# Interface mutations in a minibinder against a Parcubacteria PPC domain

The binder covered a surface made mostly of strands and edged by loops and helical residues, where aromatic and aliphatic side chains lay among lysines, arginines and glutamates. This surface belonged to a PPC domain-containing protein from the unclassified Parcubacteria group.

Target sequence: MIVFKKGEDFIPALKRYFQKHKIKSASFFGLGGFLKAELAFYDLKTRKYNEKKFDGPFEVPSLVGNLAQAEGKDFMHIHAVLGKKNFQAFGGHLLSATVGGTLELTILPEAGLSRKLDKGTGLRLLNI

The 64-residue minibinder met it with two helices and the loop between them.

Starting binder sequence: SPPPPGMTPADREEYADIRMLLDMHRSGAMKDNDGQERGPLTKKEERDLERDLDALYARAAARR

Predicted structure:
């Protein structure tokens, strides 16, 4: 279990944690809050991401992801759900976020997760 | 370029997929995203796609 504090830049902080602890493969999930976030939606036909920045604050009732290796580099894949003050929820592929009050993340070790470019989707998919 | 004659429907689909990825990469339409799911093709990925494309051409030529 790791905890991120208010104001932290979540993606770089998580990347630094994996590098510091020499973690190359993991599954992870968490909950907490964001002050702001950038989400993406992948269009399977055009093979392009539609990206949008959202100003919070948001509840984060669900964040899920994994760390794998793609072409010898770390590859994080993260999706999040963001809850608004009116309790409407939306989500997508997480590109960036600033931690709100807290973010609590459970990390499970994985063995040898790798990703390979998939011609049909244009995504680097888990090679299992 | 249009696919050469002798391609099956499955070959044509693979050809279109490879061409879309290579064209997006070479035009700069794939942005680098710092090791996240997004980013341009690596040199190895581009080379592997070109090898697959050559294999499609070879199979098409053998059927003609």
């Amino acid at each position: 279990m790791i905890v991120f504090k208010k104001g932290e830049d979540f993606i770089p902080a998580l990347k630094r944690y994996f590098q510091k602890h020499k973690i190359k493969s993991a599954s992870f999930f968490g909950l907490g809050g964001f002050l702001k976030a950038e989400l993406a939606f992948y269009d399977l036909k055009t093979r392009k991401y539609n990206e949008k920045k959202f100003d919070g604050p948001f509840e984060v009732p669900s964040l899920v992801g994994n760390l794998a290796q793609a072409e010898g580099k770390d590859f994080m894949h993260i999706h999040a759900v963001l809850g608004k003050k009116n309790f409407q929820a939306f989500g997508g592929h997480l590109l960036s976020a600033t931690v709100g009050g807290t973010l609590e993340l459970t990390i499970l070790p994985e063995a040898g997760l790798s990703r390979k470019l998939d011609k049909g989707t244009g995504l680097r998919l888990l090679n299992i | 370029s249009p696919p050469p004659p002798g391609m099956t429907p499955a070959d044509r689909e693979e050809y279109a997929d490879i061409r879309m990825l290579l064209d997006m990469h070479r035009s700069g339409a794939m942005k680098d995203n710092d090791g996240q799911e997004r980013g341009p093709l690596t040199k190895k990925e581009e080379r592997d796609l070109e090898r697959d494309l050559d294999a499609l051409y070879a199979r098409a030529a053998a059927r003609r």

All structures and changes in binding were predicted by computation, and none was confirmed by measurement. Each design was made from and compared with the reference, meaning the best design up to that point.

## The loop and its flanking helices

With Arg38Thr, predicted binding stayed about level with the start, which remained the reference. The loop arginine had lain against target Tyr49 and formed a salt bridge with Glu51. Threonine touched target Tyr42 and Tyr49, while binder Glu37 gained a backbone hydrogen bond to target Arg124, possibly offsetting the lost bridge.

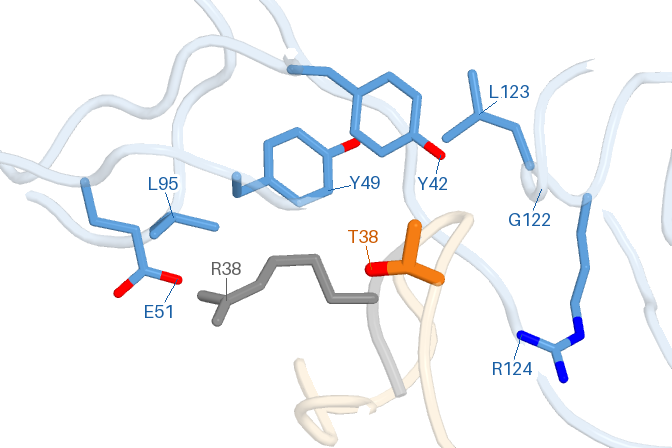
Arg38Thr is shown near target Tyr42, Tyr49 and Glu51, with the old side chain gray, the new one orange and target residues blue. Dashes in these pictures mark polar contacts in a single prediction; the discussion ignores those that don't recur across predictions.

Asp17Tyr on the binder's first helix brought predicted binding down against the reference. Aspartate had paired with target Arg47 and touched Lys119, a natural setting for a small acid. The tyrosine design could not be placed reliably, so loss of that pairing was only a plausible cause.

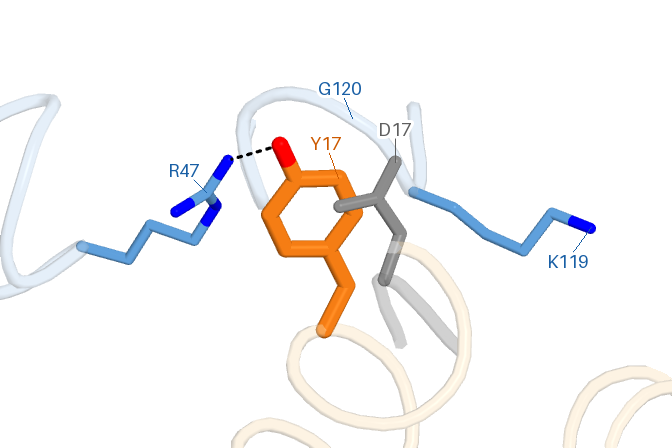
Asp17Tyr is shown with target Arg47, Lys119 and Gly120.

Met20Trp/Gln36Leu/Glu37Asp left the binder's predicted hold tighter, and this design became the reference. Tryptophan rested on target Arg47, as methionine had. In the loop, leucine settled against target Tyr49 and Leu95, where glutamine had only grazed the surface. The shorter acid at 37 exchanged hydrogen bonds with target His77 and His93 for bonds to Tyr49 and, through its backbone, Arg124. Better nonpolar packing and rearranged hydrogen bonds may both have helped, but no mutation could be credited alone.

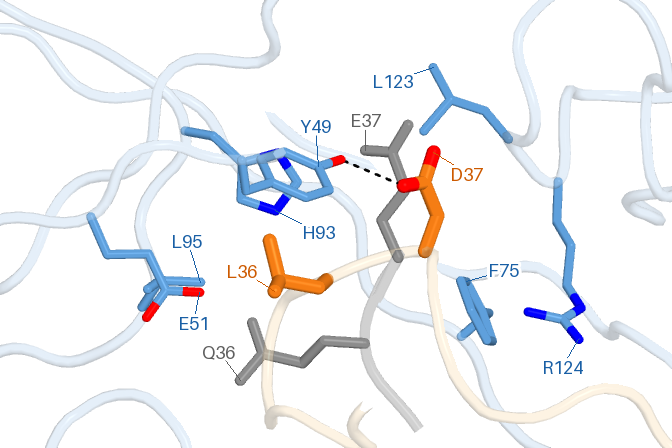
Glu37Asp and Gln36Leu are shown with target Tyr49, Phe75, His93, Leu95 and Arg124.

For Leu21Ile/Leu36Phe/Leu41Pro, computed binding went down. Isoleucine in the first helix kept contact with target Lys119 but not Leu117, phenylalanine found no stable partner, and proline stayed as peripheral as the leucine it replaced. The salt bridge from binder Asp34 to target Lys15 and the backbone bond from binder Gly35 to target His93 also disappeared, suggesting a less well seated loop.

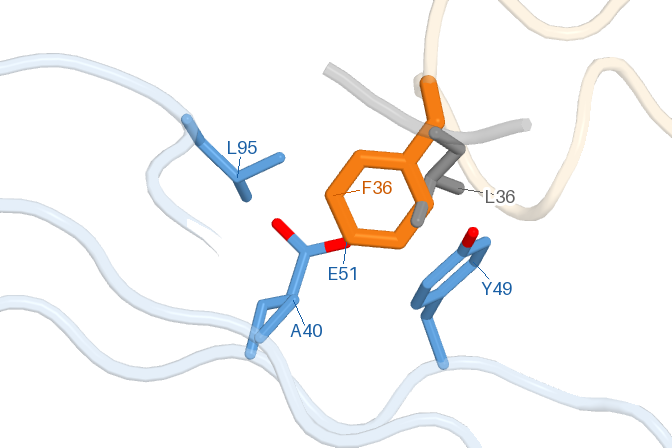
Leu36Phe is shown near target Tyr49 and Leu95, with the old binder laid onto the new pose.

Asp52Leu on the second helix lowered predicted binding relative to the reference. Leucine still touched target Lys119 but could not reproduce the aspartate's salt bridge, which suggested that the charge mattered more than contact alone.

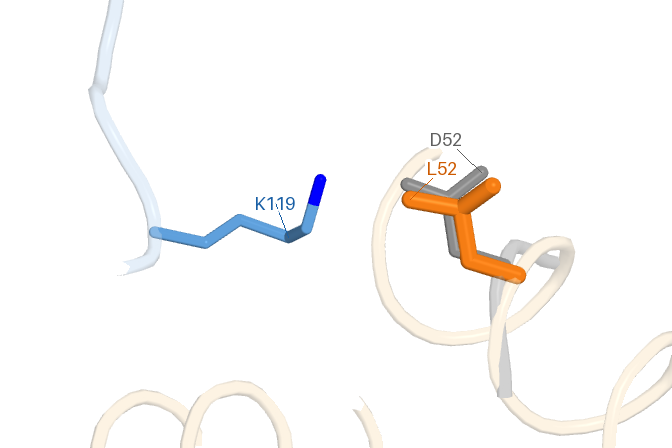
Asp52Leu is shown with target Lys119.

Asp32Asn/Leu36Phe/Glu45Asp left the modelled hold looser. Position 32 had little contact before or after. Phenylalanine this time reached target Ala40 and Glu51 as well as Tyr49 and Leu95, and the shortened acid at 45 kept its salt bridge with target Arg124. However, binder Gly39 lost its backbone bond to that arginine, and binder Asp37 left target Leu123. These losses may have outweighed the ring's broader contact.

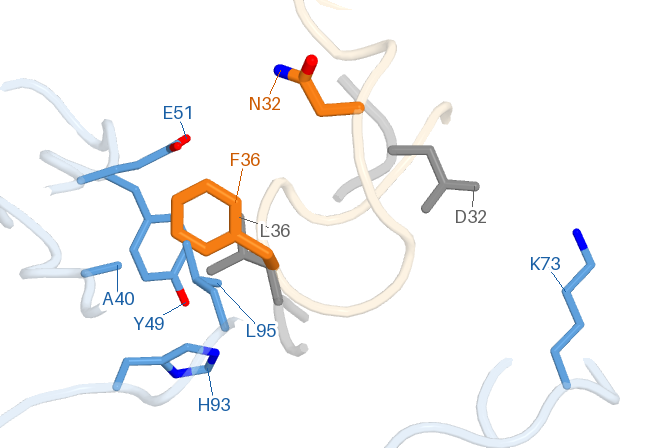
Leu36Phe and Asp32Asn are shown with target Ala40, Tyr49, Glu51, Lys73 and Leu95.

## The loop's acidic residues and the second helix

With Asp34Glu, expected binding stayed about the same, and the reference was kept. Either acid formed a salt bridge with target Lys15, and the longer glutamate's added packing against that lysine brought no evident benefit.

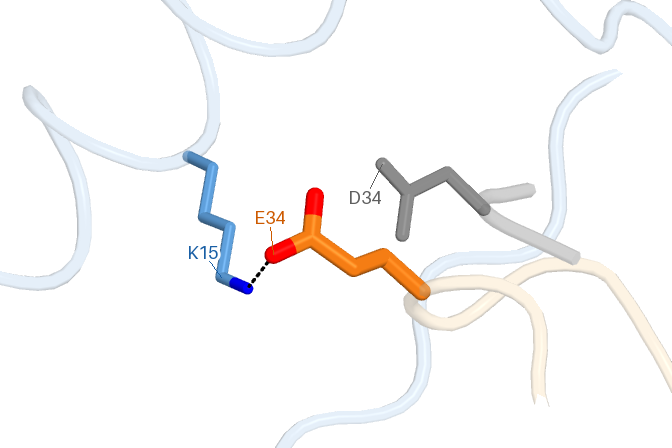
Asp34Glu is shown with target Lys15.

Asp37Ser/Arg38Lys/Leu41Tyr on the loop sent predicted binding far below the reference. Serine retained hydrogen bonds to target Tyr49 and Arg124 but lost contact with Leu123. Lysine kept the arginine's bond to the backbone of target Arg47 but not those to Tyr42 and Gly122. Tyrosine gained contact with target Leu117, while binder Gly39 lost its bond to target Arg124. A disturbed polar network was a possible cause, although the mutations' effects could not be separated.

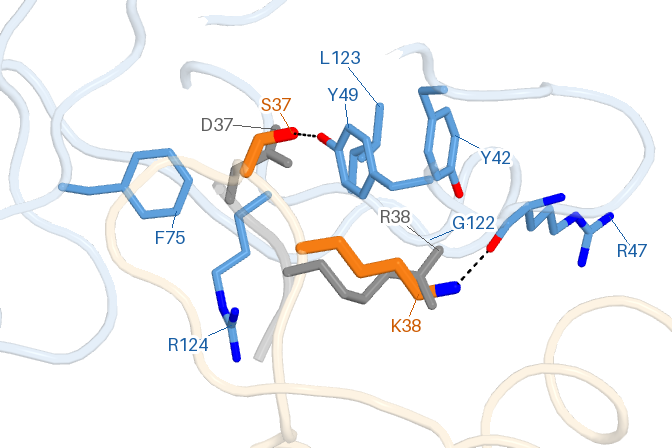
Arg38Lys and Asp37Ser are shown with target Tyr42, Arg47, Tyr49, Phe75 and Arg124.

Leu49Trp left the computed hold far looser than that of the reference. This leucine in the second helix had rested against target Lys119. The much larger indole may not have fitted there, but no dependable structure emerged to show it.

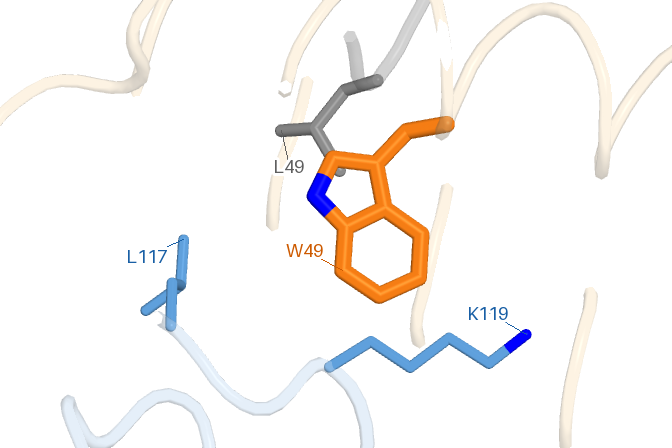
Leu49Trp is shown with target Leu117 and Lys119.

For Glu45Leu, predicted binding fell. The glutamate, also in the second helix, had bridged to target Arg124 while lying close to the like charge of target Glu71. Leucine removed that repulsion and touched target Glu71 and Leu117, but the salt bridge was apparently worth more.

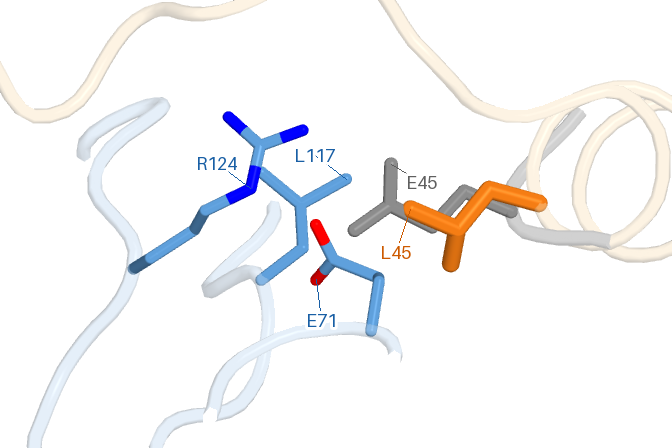
Glu45Leu is shown with target Glu71, Leu117 and Arg124.

## The loop near target Ile11, Glu71 and Arg124

Gly35Met on the loop raised predicted binding over the reference and was carried forward. Glycine had offered only a backbone hydrogen bond to target His93. Methionine preserved it and laid a flexible, nonpolar side chain against target Ile11, Met76 and Leu95, probably covering a hydrophobic patch. Binder Lys31 also gained a salt bridge with target Glu51, although the bond from binder Gly39 to target Arg124 was lost.

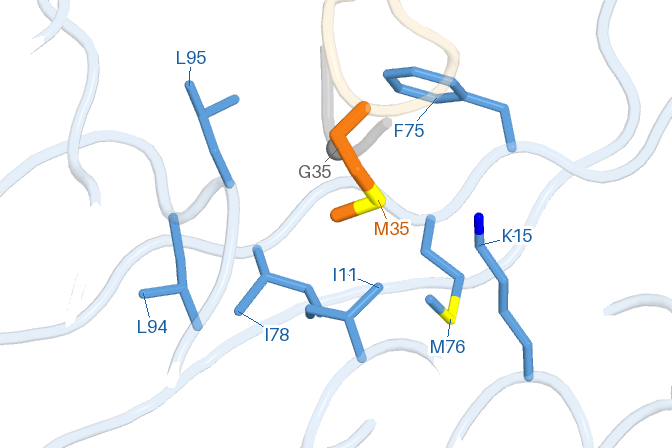
Gly35Met is shown with target Ile11, Met76, Ile78 and Leu95.

Met35Trp left the predicted hold looser than that of the new reference. Tryptophan lay against target Lys15, giving up both the hydrophobic patch and the backbone bond to target His93. The rigid ring appeared too large for the space methionine had occupied.

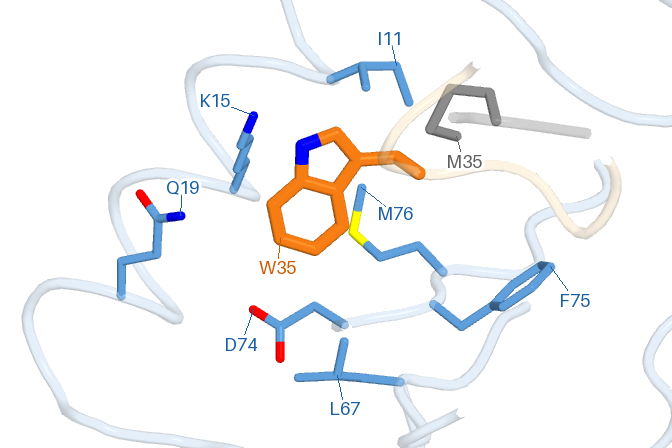
Met35Trp is shown with target Ile11, Lys15 and Met76.

With Pro40Lys, modelled binding went down. Both residues bonded to target Arg124 through the backbone, so the contacts at this position did not explain the result. Proline may have helped by restricting the loop's shape.

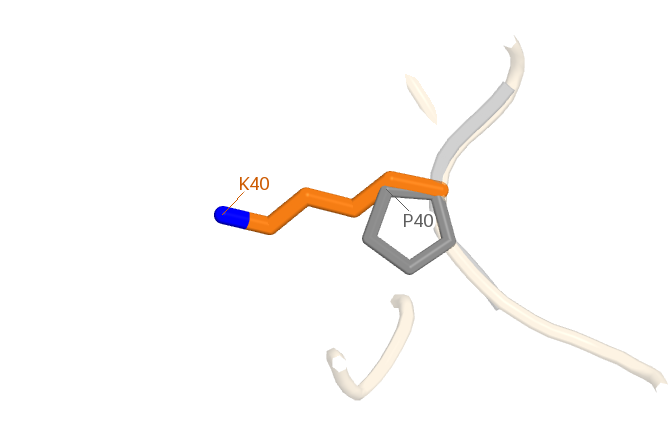
Pro40Lys is shown with no target residue close enough to be drawn.

Met35Val on the binder reduced expected binding against the reference. Valine touched the same target residues, Ile11, Met76 and Leu95, and kept the bond to His93, but its short, branched side chain may have filled the patch less fully. Among changes elsewhere, binder Lys31 lost its salt bridge with target Glu51, while binder Asp32 gained one with target Lys73.

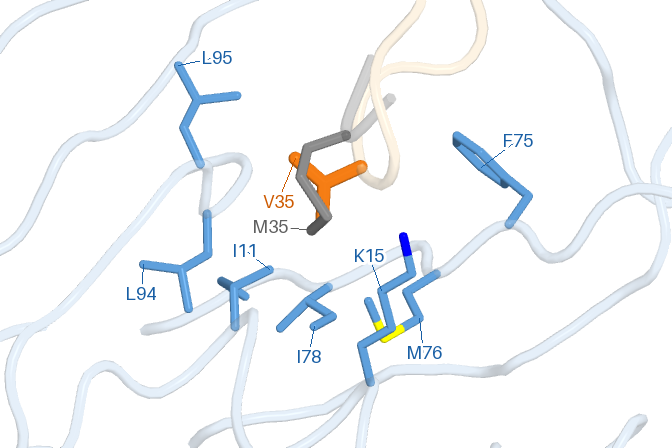
Met35Val is shown with target Ile11, Met76 and Leu95.

Thr42Tyr left the binder's predicted hold far looser. The threonine, near the end of the loop, had touched and hydrogen-bonded to target Glu71. The mutant's placement was uncertain, so crowding by the aromatic ring remained a conjecture.

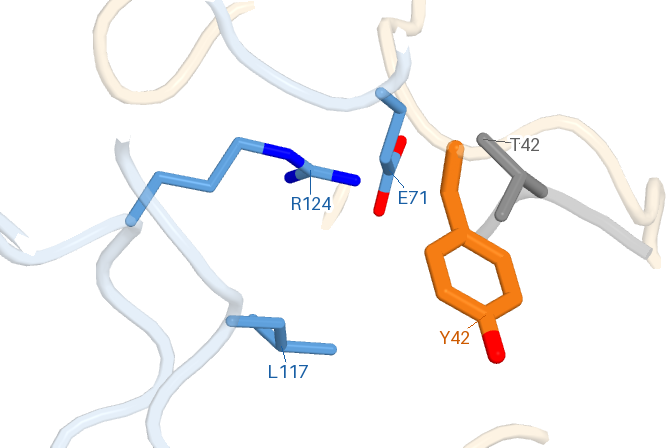
Thr42Tyr is shown with target Glu71, Leu117 and Arg124.

For Met35Asn, computed binding dropped. Asparagine touched target Ile11 and Leu95 and added a hydrogen bond to the latter's backbone. It lost target Met76, however, and binder Lys31 again parted from target Glu51. A polar amide seemed a poor exchange for methionine's nonpolar reach.

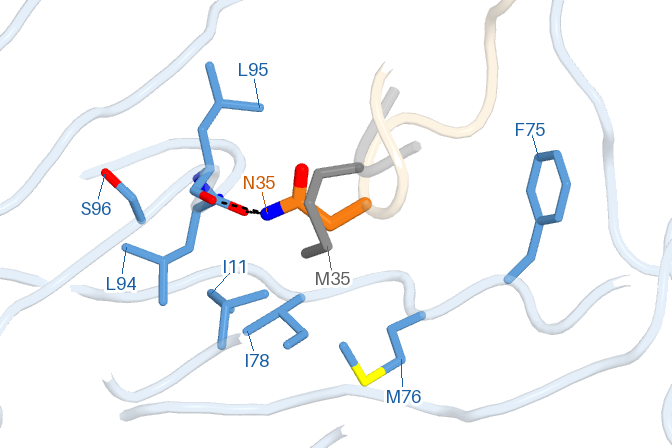
Met35Asn is shown with target Ile11, Met76 and Leu95.

## The surface around target Arg47 and Tyr49

Trp20Gln/Leu36Asp/Arg38Tyr on the binder put predicted binding below the reference. Glutamine hydrogen-bonded to target Arg47 and the Lys45 backbone, and tyrosine lay against target Tyr42, Arg47 and Tyr49. Aspartate abandoned the leucine's partners, target Tyr49 and Leu95, for Phe75 and the Met76 backbone. The new contacts may not have repaid that lost packing and the loss of binder Lys31's salt bridge, but no single mutation could be blamed.

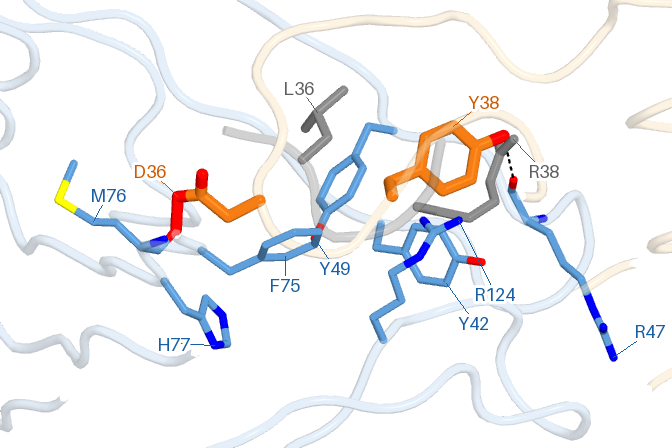
Arg38Tyr and Leu36Asp are shown with target Tyr42, Arg47, Tyr49, Phe75 and Met76.

Arg38Gly left the modelled hold tighter, and this design became the reference. Arginine had bonded to the backbone of target Arg47 and touched Gly122. After its removal, the backbones of binder Gly38 and Asp37 both gained hydrogen bonds to target Tyr49. Glycine's conformational freedom may have let the loop settle there, which would also fit the lack of gain from threonine in the starting design.

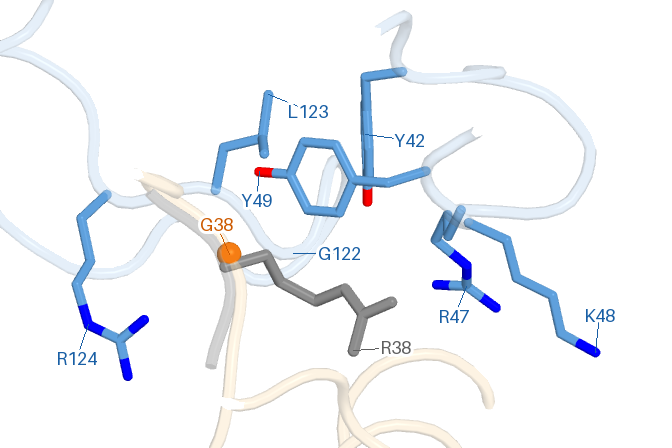
Arg38Gly is shown with target Arg47, Tyr49 and Gly122.

With Asp34Phe/Leu36Phe/Asp52Ser, predicted binding fell far below the reference. Replacing the aspartates removed the salt bridges to target Lys15 and Lys119, and the binder shifted. Its Phe36 lay at target Gly122 and Arg124, away from Tyr49 and Leu95, and its Met35 lost target Ile11. The acids may have helped fix the binder's position, although this design did not isolate their role.

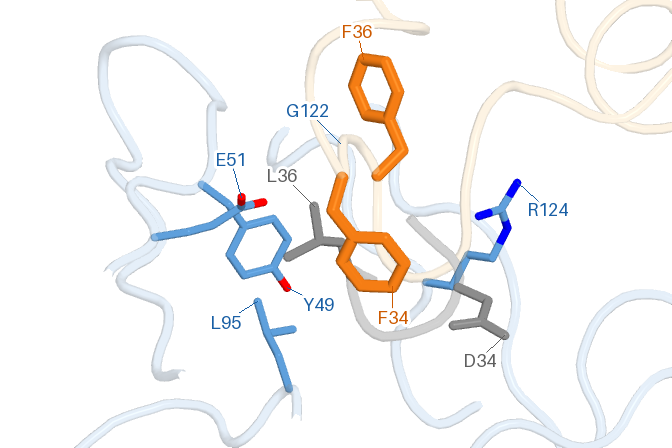
Leu36Phe and Asp34Phe are shown near target Tyr49, Glu51, Leu95, Gly122 and Arg124, with the old binder laid onto the new pose.

## The whole interface

The best design carried Met20Trp/Gly35Met/Gln36Leu/Glu37Asp/Arg38Gly. It was predicted to bind far better than the start, and its interface was modelled with confidence.

Final binder sequence: SPPPPGMTPADREEYADIRWLLDMHRSGAMKDNDMLDGGPLTKKEERDLERDLDALYARAAARR

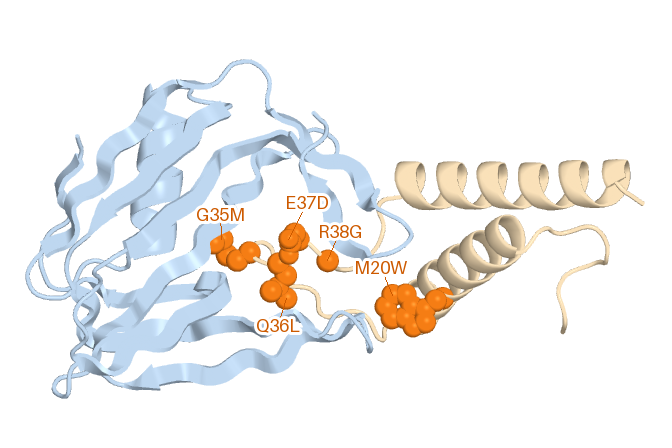
The final complex is shown with the target pale blue, the binder pale orange and the side chains that differ from the start as orange spheres.

The predictions favored a binder loop that combined nonpolar packing with backbone hydrogen bonds. At position 35, methionine suited target Ile11, Met76 and Leu95 better than glycine, valine, asparagine or tryptophan. Binder Asp37, Gly38, Gly39 and Pro40 presented their backbone to target Tyr49 and Arg124, with glycine preferred over arginine at 38 and proline over lysine at 40. Binder Trp20, Leu36 and Asp37 were supported only as a group, and every design with phenylalanine or aspartate at 36 fared worse, though always alongside other mutations.

Around that loop, the predictions favored binder acids facing the target's basic residues: Asp17 at Arg47, Glu45 at Arg124, Asp52 at Lys119, and either aspartate or glutamate at 34 opposite Lys15. They argued against trading these salt bridges for nonpolar contact, and against large aromatic residues at binder positions 17, 35 and especially 42 and 49, where threonine and leucine were preferred.